The target is a Rho-GAP domain-containing protein from Lophotrochozoa.

Target sequence: MINFENDRWMDVNVVGSLLKLFFRKLPEPLMSYELYDLAIQISRISDHEKKLLKLKSLLVELPITNRETFKFLANHLHRIAENEPENKMNAHNLAIMFGPSLVHPQSDDPQNELTNQMIADMNLQTHIVELIIIYVNF

Starting minibinder: SEEDLEKLSDEEFEEALKKIREEVKKDVKEVKEKYPGAKESQIIKLLLAKAFERAIGLSEKRAKKVFKVAAEVRAENFPELKETAKEFIKEAEQ

Structure prediction before any mutation:
Amino acid sequence: MINFENDRWMDVNVVGSLLKLFFRKLPEPLMSYELYDLAIQISRISDHEKKLLKLKSLLVELPITNRETFKFLANHLHRIAENEPENKMNAHNLAIMFGPSLVHPQSDDPQNELTNQMIADMNLQTHIVELIIIYVNF
Amino acid sequence: SEEDLEKLSDEEFEEALKKIREEVKKDVKEVKEKYPGAKESQIIKLLLAKAFERAIGLSEKRAKKVFKVAAEVRAENFPELKETAKEFIKEAEQ
């Protein structure tokens, strides 16, 4: 259960960095590579209600263990975001921290150069994870 | 489940790590039983998320020890990913 103690929340970045390090070593992110393009398409939807419905449908398509892991992590990040006045970690900041680690394309091709599209996609990766954190209990 | 793992002495924290190790072993058993068709990499992602939950609020030194325990249990239970677990252990030890 979350307690009111400032020193406890000051270490979220450290623990988050450890989690990101370990996720980087795994074969693929929580958002499986085959669903990545659809996730990015969903992040571009302007109608908020339509975007959330499509996102919920996307998450159902994940392997059940990936979906449960996403839900587990998002619940904890959501609770951290609810204590933002204490730890200054809102859902957007948490999504910046974790987003690309949980949602990224398969980009091991050495021929690929960093493009403006790839940079813009990183913002969309963040947006998808932010929505998952905010609406985990939808 | 204890509110203040960070308030423990180093000796008390090392004893708490033994309990956490047993909890991680139980988690592995439970996840395998609940998701019998899941790939090892999928199970490990869930176990890492549980390690994150256990580490929230700890100092860097103690958080690394929690992740190290999780990596050691992973190495014991998932032979195909044993080498990546060894890398995680080394990085957690710095």

All structures and binding changes here are computed predictions, unconfirmed by measurement.

Does K45E+F52K+E53F reduce the binder's affinity? In its third helix, K45 lies against target L26, P29 and L30 and hydrogen-bonds to the E28 backbone. Binder F52 nestles among target V15, L19, L73, L77 and F98, while binder E53 touches F72 and hydrogen-bonds to H76.

Yes, predicted affinity decreases, so the starting design stays. The mutant has no reliable modelled placement. Burying a lysine in a hydrophobic pocket is probably costly, though any of the mutations could contribute.

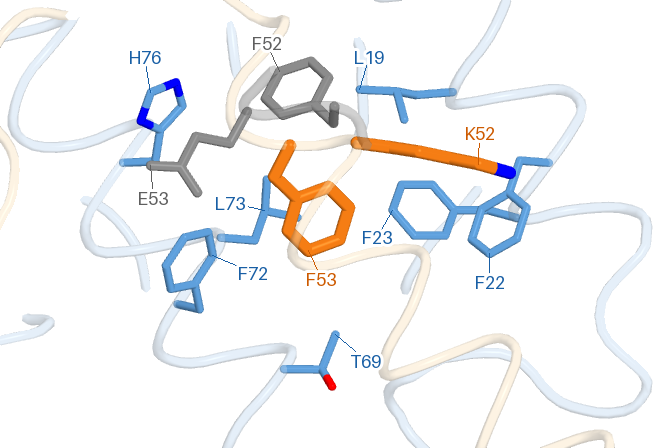
E53F and F52K near target L19, F72, L73 and H76, with old side chains gray, new ones orange and target residues blue. In every panel, a dashed line is a polar contact in that particular model; the text counts only contacts that most of the models share.

Should K45G+G57M go into affinity maturation? Binder K45 reaches the target loop from L26 to L30, and G57, in the loop after the third helix, grazes target D11.

No, it is predicted to undermine binding, and its position on the target is uncertain. Glycine gives up the lysine's contacts and tends to destabilize helices, which may explain the loss.

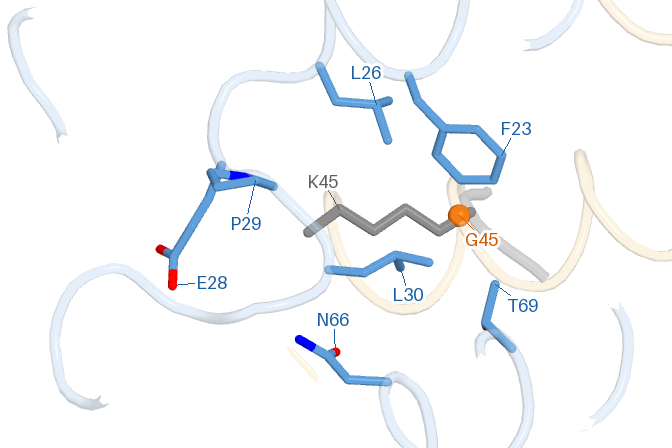
K45G beside target L26, E28, P29 and L30.

How does L46Y+A49V compare with the best design so far? Both sites are on the binder's third helix, where L46 rests on target T69 and A49 on F72 and L73.

It far outperforms the reference in predicted affinity, and both mutations carry forward. V49 adds target T69 to alanine's partners, while Y46 only brushes T69. Binder K45 and F52 gain target F23 and G16 respectively, although binder E53 loses its hydrogen bond to H76. Valine plausibly fills spare hydrophobic space, but its share cannot be separated from tyrosine's.

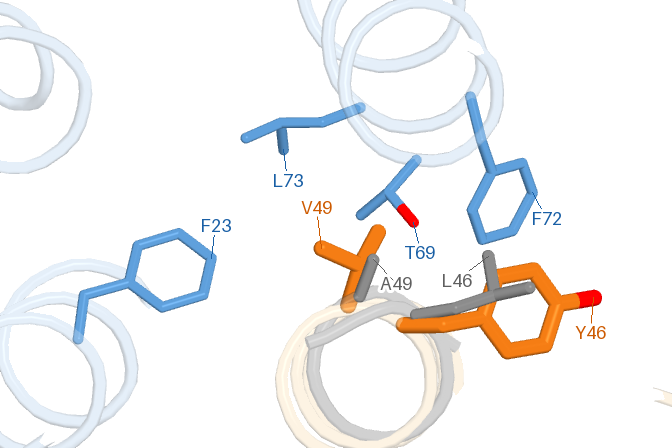
A49V and L46Y with target F23, T69, F72 and L73.

Does K50L+F52L+A55M weaken binding? Along the same binder helix, K50 leans on target F72, F52 occupies the pocket around L19, L73 and F98, and A55 meets V15.

Yes, predicted affinity drops sharply, and the mutant is set aside without a dependable bound structure. Leucine may underfill the pocket, or methionine may crowd target V15.

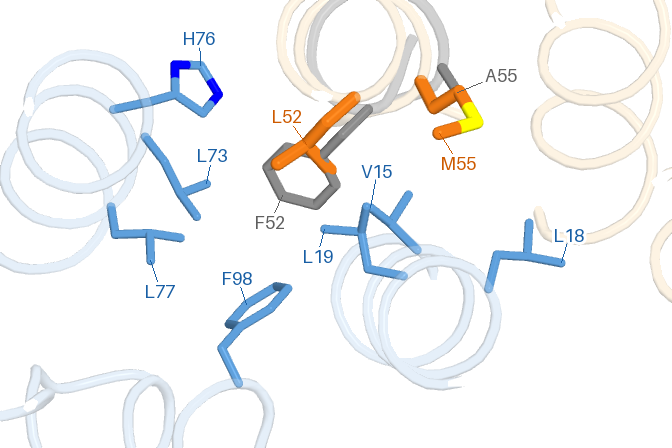
F52L and A55M among target V15, L19, L73 and F98.

Is F52V alone worth taking forward? The binder's phenylalanine contacts target V15, G16, L19, L73, L77 and F98.

No, it is expected to undermine binding severely, and no convincing complex emerges. This time the loss belongs to one mutation. Valine is hydrophobic but probably too short to fill the space the ring occupies.

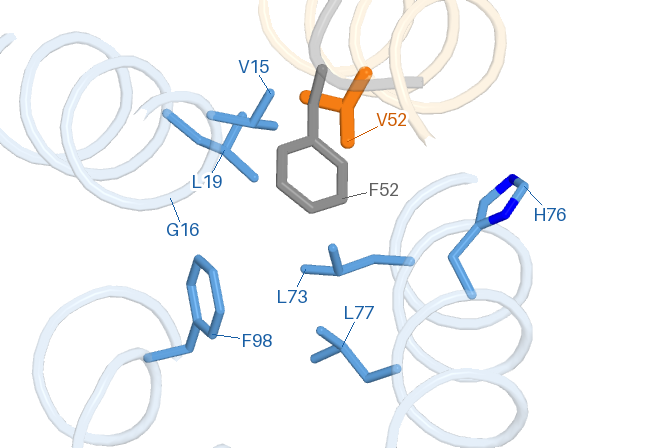
F52V with target V15, L19, L73, L77 and F98.

Where does I56D stand against the best design so far? I56, in the loop after the binder's third helix, makes only glancing contact with target R8, V15, H76 and I80.

It comes out ahead in predicted affinity and is kept. D56 sits against target H76 and hydrogen-bonds to it, so a short polar group seems more useful here than a loosely fitted hydrophobic one. Elsewhere, binder Y35 gains target E68, and binder Q42 trades its hydrogen bond to T65 for close packing. Binder E53 and A55 slip away from target F72 and V15 respectively.

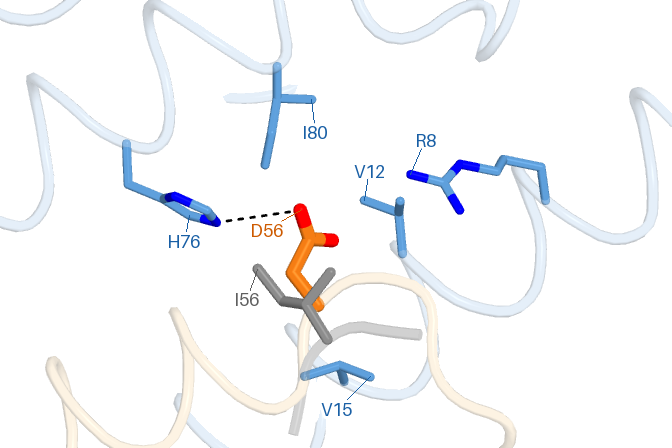
I56D near target R8, V15, H76 and I80.

Does Y35L+G57Q+F67L reduce affinity? In the binder's loops, Y35 covers target I64, T65 and E68, and G57 skims D11. On its fourth helix, F67 presses against target V15, L18 and F22.

Yes, computed affinity falls steeply, and the mutant, which cannot be placed with confidence, is dropped. Replacing two aromatic rings with leucines probably thins the packing at both sites, but no single mutation can be blamed.

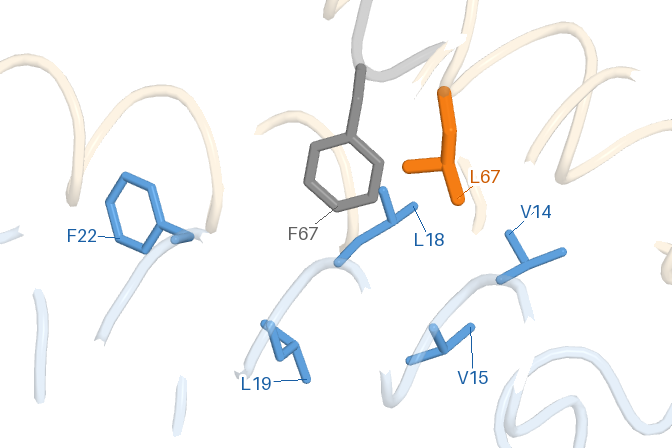
F67L facing target V15, L18 and F22.

Should K45L+K50I+G57R go into affinity maturation? Binder K45 lies along target F23, L26 and L30 and hydrogen-bonds to the backbone of P27 and E28. Binder K50 rests on target F72, and G57 just reaches D11.

No, predicted binding is much weaker. The binder shifts, with I50 only grazing target F72 and R57 grazing R8. Binder Q42 and E91 lose target T65 and F22 respectively. L45 keeps the hydrophobic contacts but not the hydrogen bonds, suggesting that lysine's amino group matters. Repulsion between the arginines could also contribute.

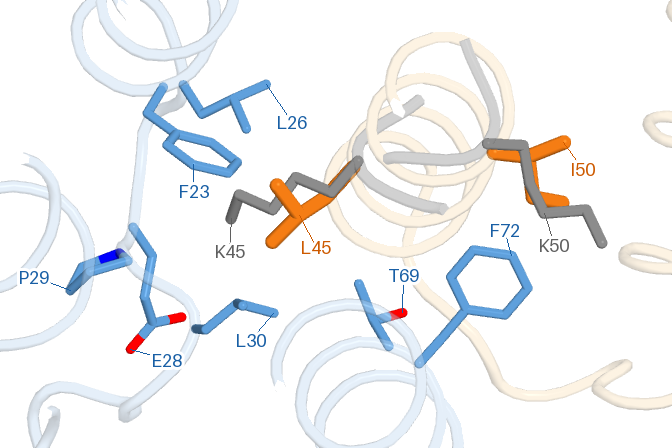
K45L and K50I with target F23, L26, E28, L30 and F72.

How does V49E compare with the best design so far? The binder's valine is now tucked against target F23, T69, F72 and L73.

It falls far short in predicted affinity and is left behind. Its binding geometry is unresolved, but glutamate would likely push a longer, charged side chain into a largely nonpolar recess.

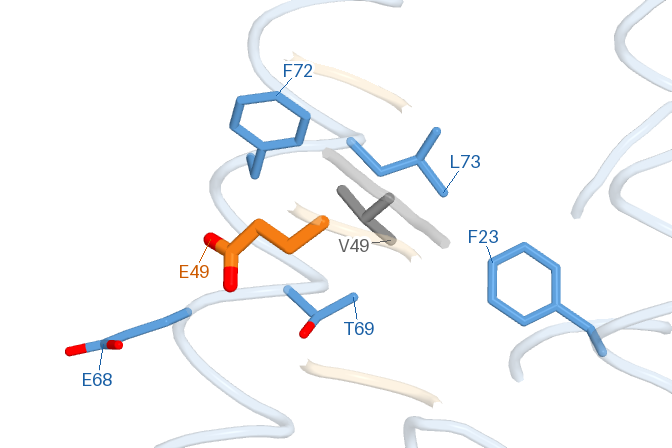
V49E beside target F23, T69, F72 and L73.

Does V49L, which replaces that same valine between target F23, T69, F72 and L73, cost affinity?

Yes, the predicted decrease is large, with no trustworthy complex, so valine stays. Since leucine is nonpolar too, the site seems to select for size and shape. Even one extra carbon, with different branching, may be too much.

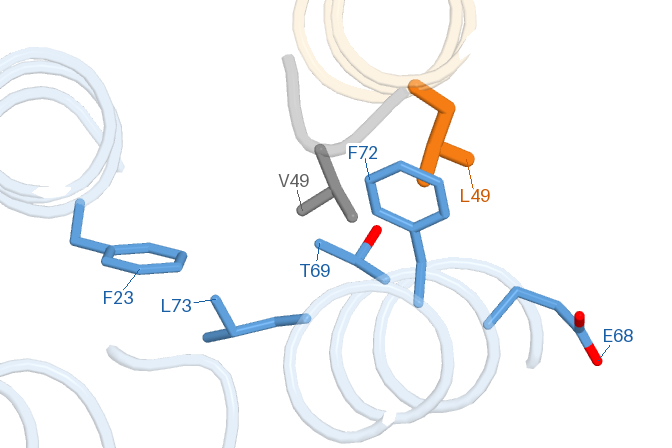
V49L beside target F23, T69, F72 and L73.

Should V49T+E53K+D56E be carried forward? Binder V49 fills the recess by target F72 and L73. Binder E53 touches target H76 and now forms a salt bridge with R79, while D56 hydrogen-bonds to H76.

No, it is predicted to damage binding badly, leaving the arrangement uncertain. Threonine adds polarity to the recess, lysine would face the like charge of target R79, and glutamate may overshoot H76. Any of these could be responsible.

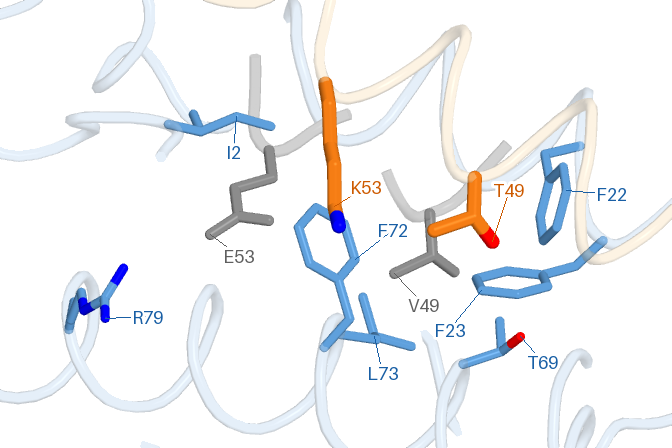
V49T and E53K near target F23, F72, L73 and R79.

How does K45R+E53K+E60D measure up? Binder K45 bonds to the target backbone at P27 and E28, E53 pairs with target R79, and E60, on the fourth helix, lies against target V14.

It trails the best design so far by a wide predicted margin and is discarded, with no credible placement. E53K again removes the partner of target R79, a plausible cause. Whether arginine could serve at position 45 remains open.

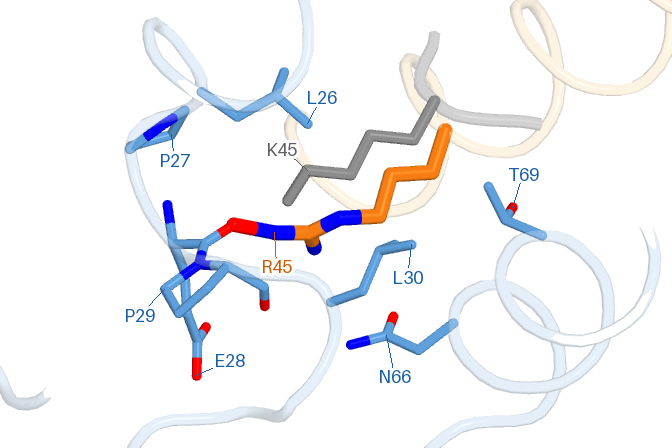
K45R along target L26, P27, E28, P29 and L30.

Does F52I+D56N+L58H lower affinity? Binder F52 fills its hydrophobic pocket, D56 hydrogen-bonds to target H76, and the nearby loop residue L58 lightly touches target D11 and V15.

Yes, predicted affinity is far lower, so the mutant is dropped, and its contacts cannot be read reliably. Losing the ring at position 52 could suffice, judging by F52V, so little is learned about the loop mutations.

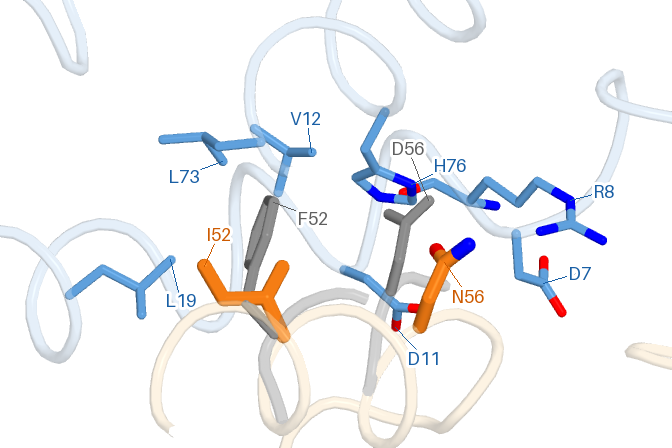
F52I and D56N near target D11, L19, L73 and H76.

Does V49E+S59D belong in affinity maturation? Binder V49 sits against target F23, T69, F72 and L73, and S59, in the loop before the fourth helix, grazes target D11.

No, it is expected to weaken binding greatly, and no well-defined complex results. V49E already does this alone. An aspartate near target D11 may add repulsion, but evidently offers no rescue.

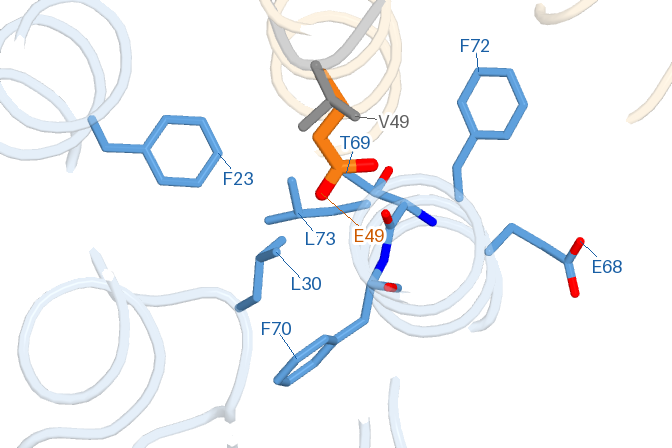
V49E, with the mutant laid onto the earlier design's pose, near target F23, T69, F72 and L73.

How does Y35F+G57W+F88M compare with the best design so far? Binder Y35 covers target I64, T65 and E68, and G57 skims D11. F88, on the binder's fifth helix, meets target F22, K25 and L26.

It outperforms the reference in predicted affinity, and all three mutations are kept. F35 retains target T65 and E68, M88 keeps the same partners, and W57 lies against target R8. Binder Y46 gains target E68 and T69, and E53 regains F72, while V49 loses F23 and T69, and K64 loses L18. Tryptophan's broad ring suits an arginine and may supply what methionine, glutamine and arginine could not, though none is tested alone.

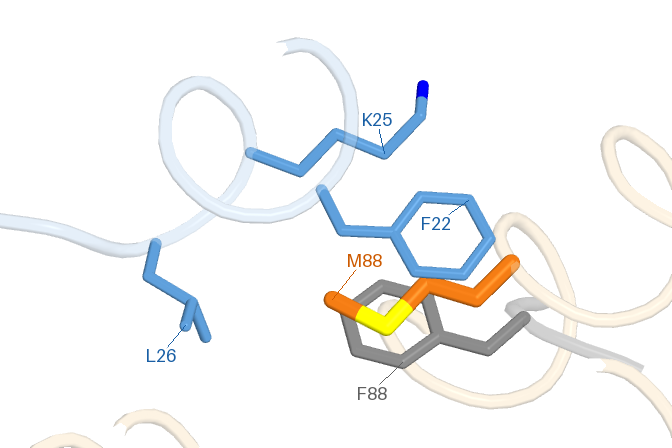
F88M against target F22, K25 and L26.

Does E60V+E87Y reduce affinity? Binder E60 rests on target V14, and E87, on the fifth helix, lies against target K25 and forms a salt bridge with it.

Yes, predicted affinity decreases, so neither mutation is kept. V60 touches target D11 and V14, and Y87 touches L21 and K25, but the salt bridge is gone. Binder V49 and K64 recover their lost contacts, while Y46 loses target E68 and F72, and F52 loses L77. The added packing apparently does not repay these losses.

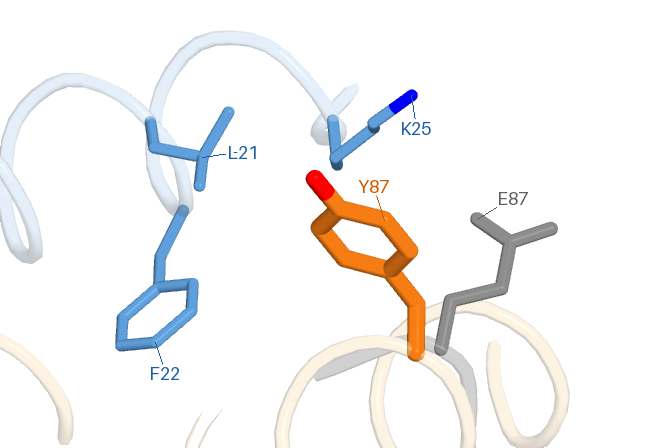
E87Y with target L21, F22 and K25.

The best design overall carries Y35F+L46Y+A49V+I56D+G57W+F88M. Its interface is modelled with confidence, and its predicted binding is far better than the starting design's.

Final sequence: SEEDLEKLSDEEFEEALKKIREEVKKDVKEVKEKFPGAKESQIIKYLLVKAFERADWLSEKRAKKVFKVAAEVRAENFPELKETAKEMIKEAEQ

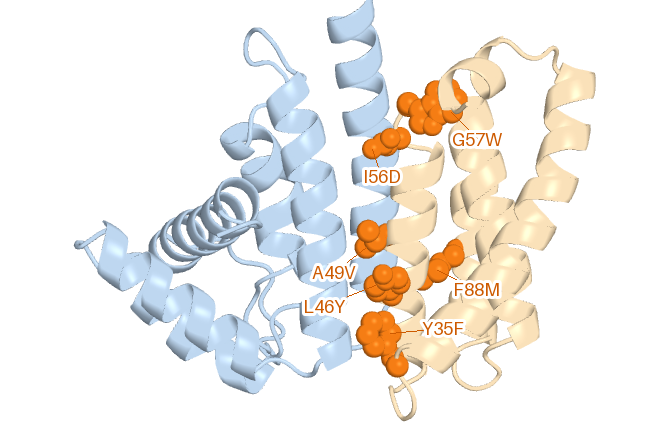
The final complex, with the target pale blue, the binder pale orange and side chains that differ from the start as orange spheres.

What does this target want from a binder? The predictions favor a closely fitted hydrophobic center on the binder's third helix: phenylalanine at 52 for the pocket around target L19, L73 and F98, and a compact valine at 49 against F72 and L73. Binder L48, F67 and M88 extend this nonpolar surface over target F22.

Around that center, they favor specific polar partners. Aspartate at binder position 56, which hydrogen-bonds to target H76, has the most direct support. Lysine at 45 for the target's E28 backbone, and glutamates at 53 and 87 for target R79 and K25, also seem worth keeping, as do aromatic rings at binder positions 35, 46 and 57. The evidence for these comes only from combined mutations.

The predictions argue against shrinking binder F52, placing a longer or charged side chain at 49, and probably against trading hydrogen bonds or salt bridges for hydrophobic contact alone.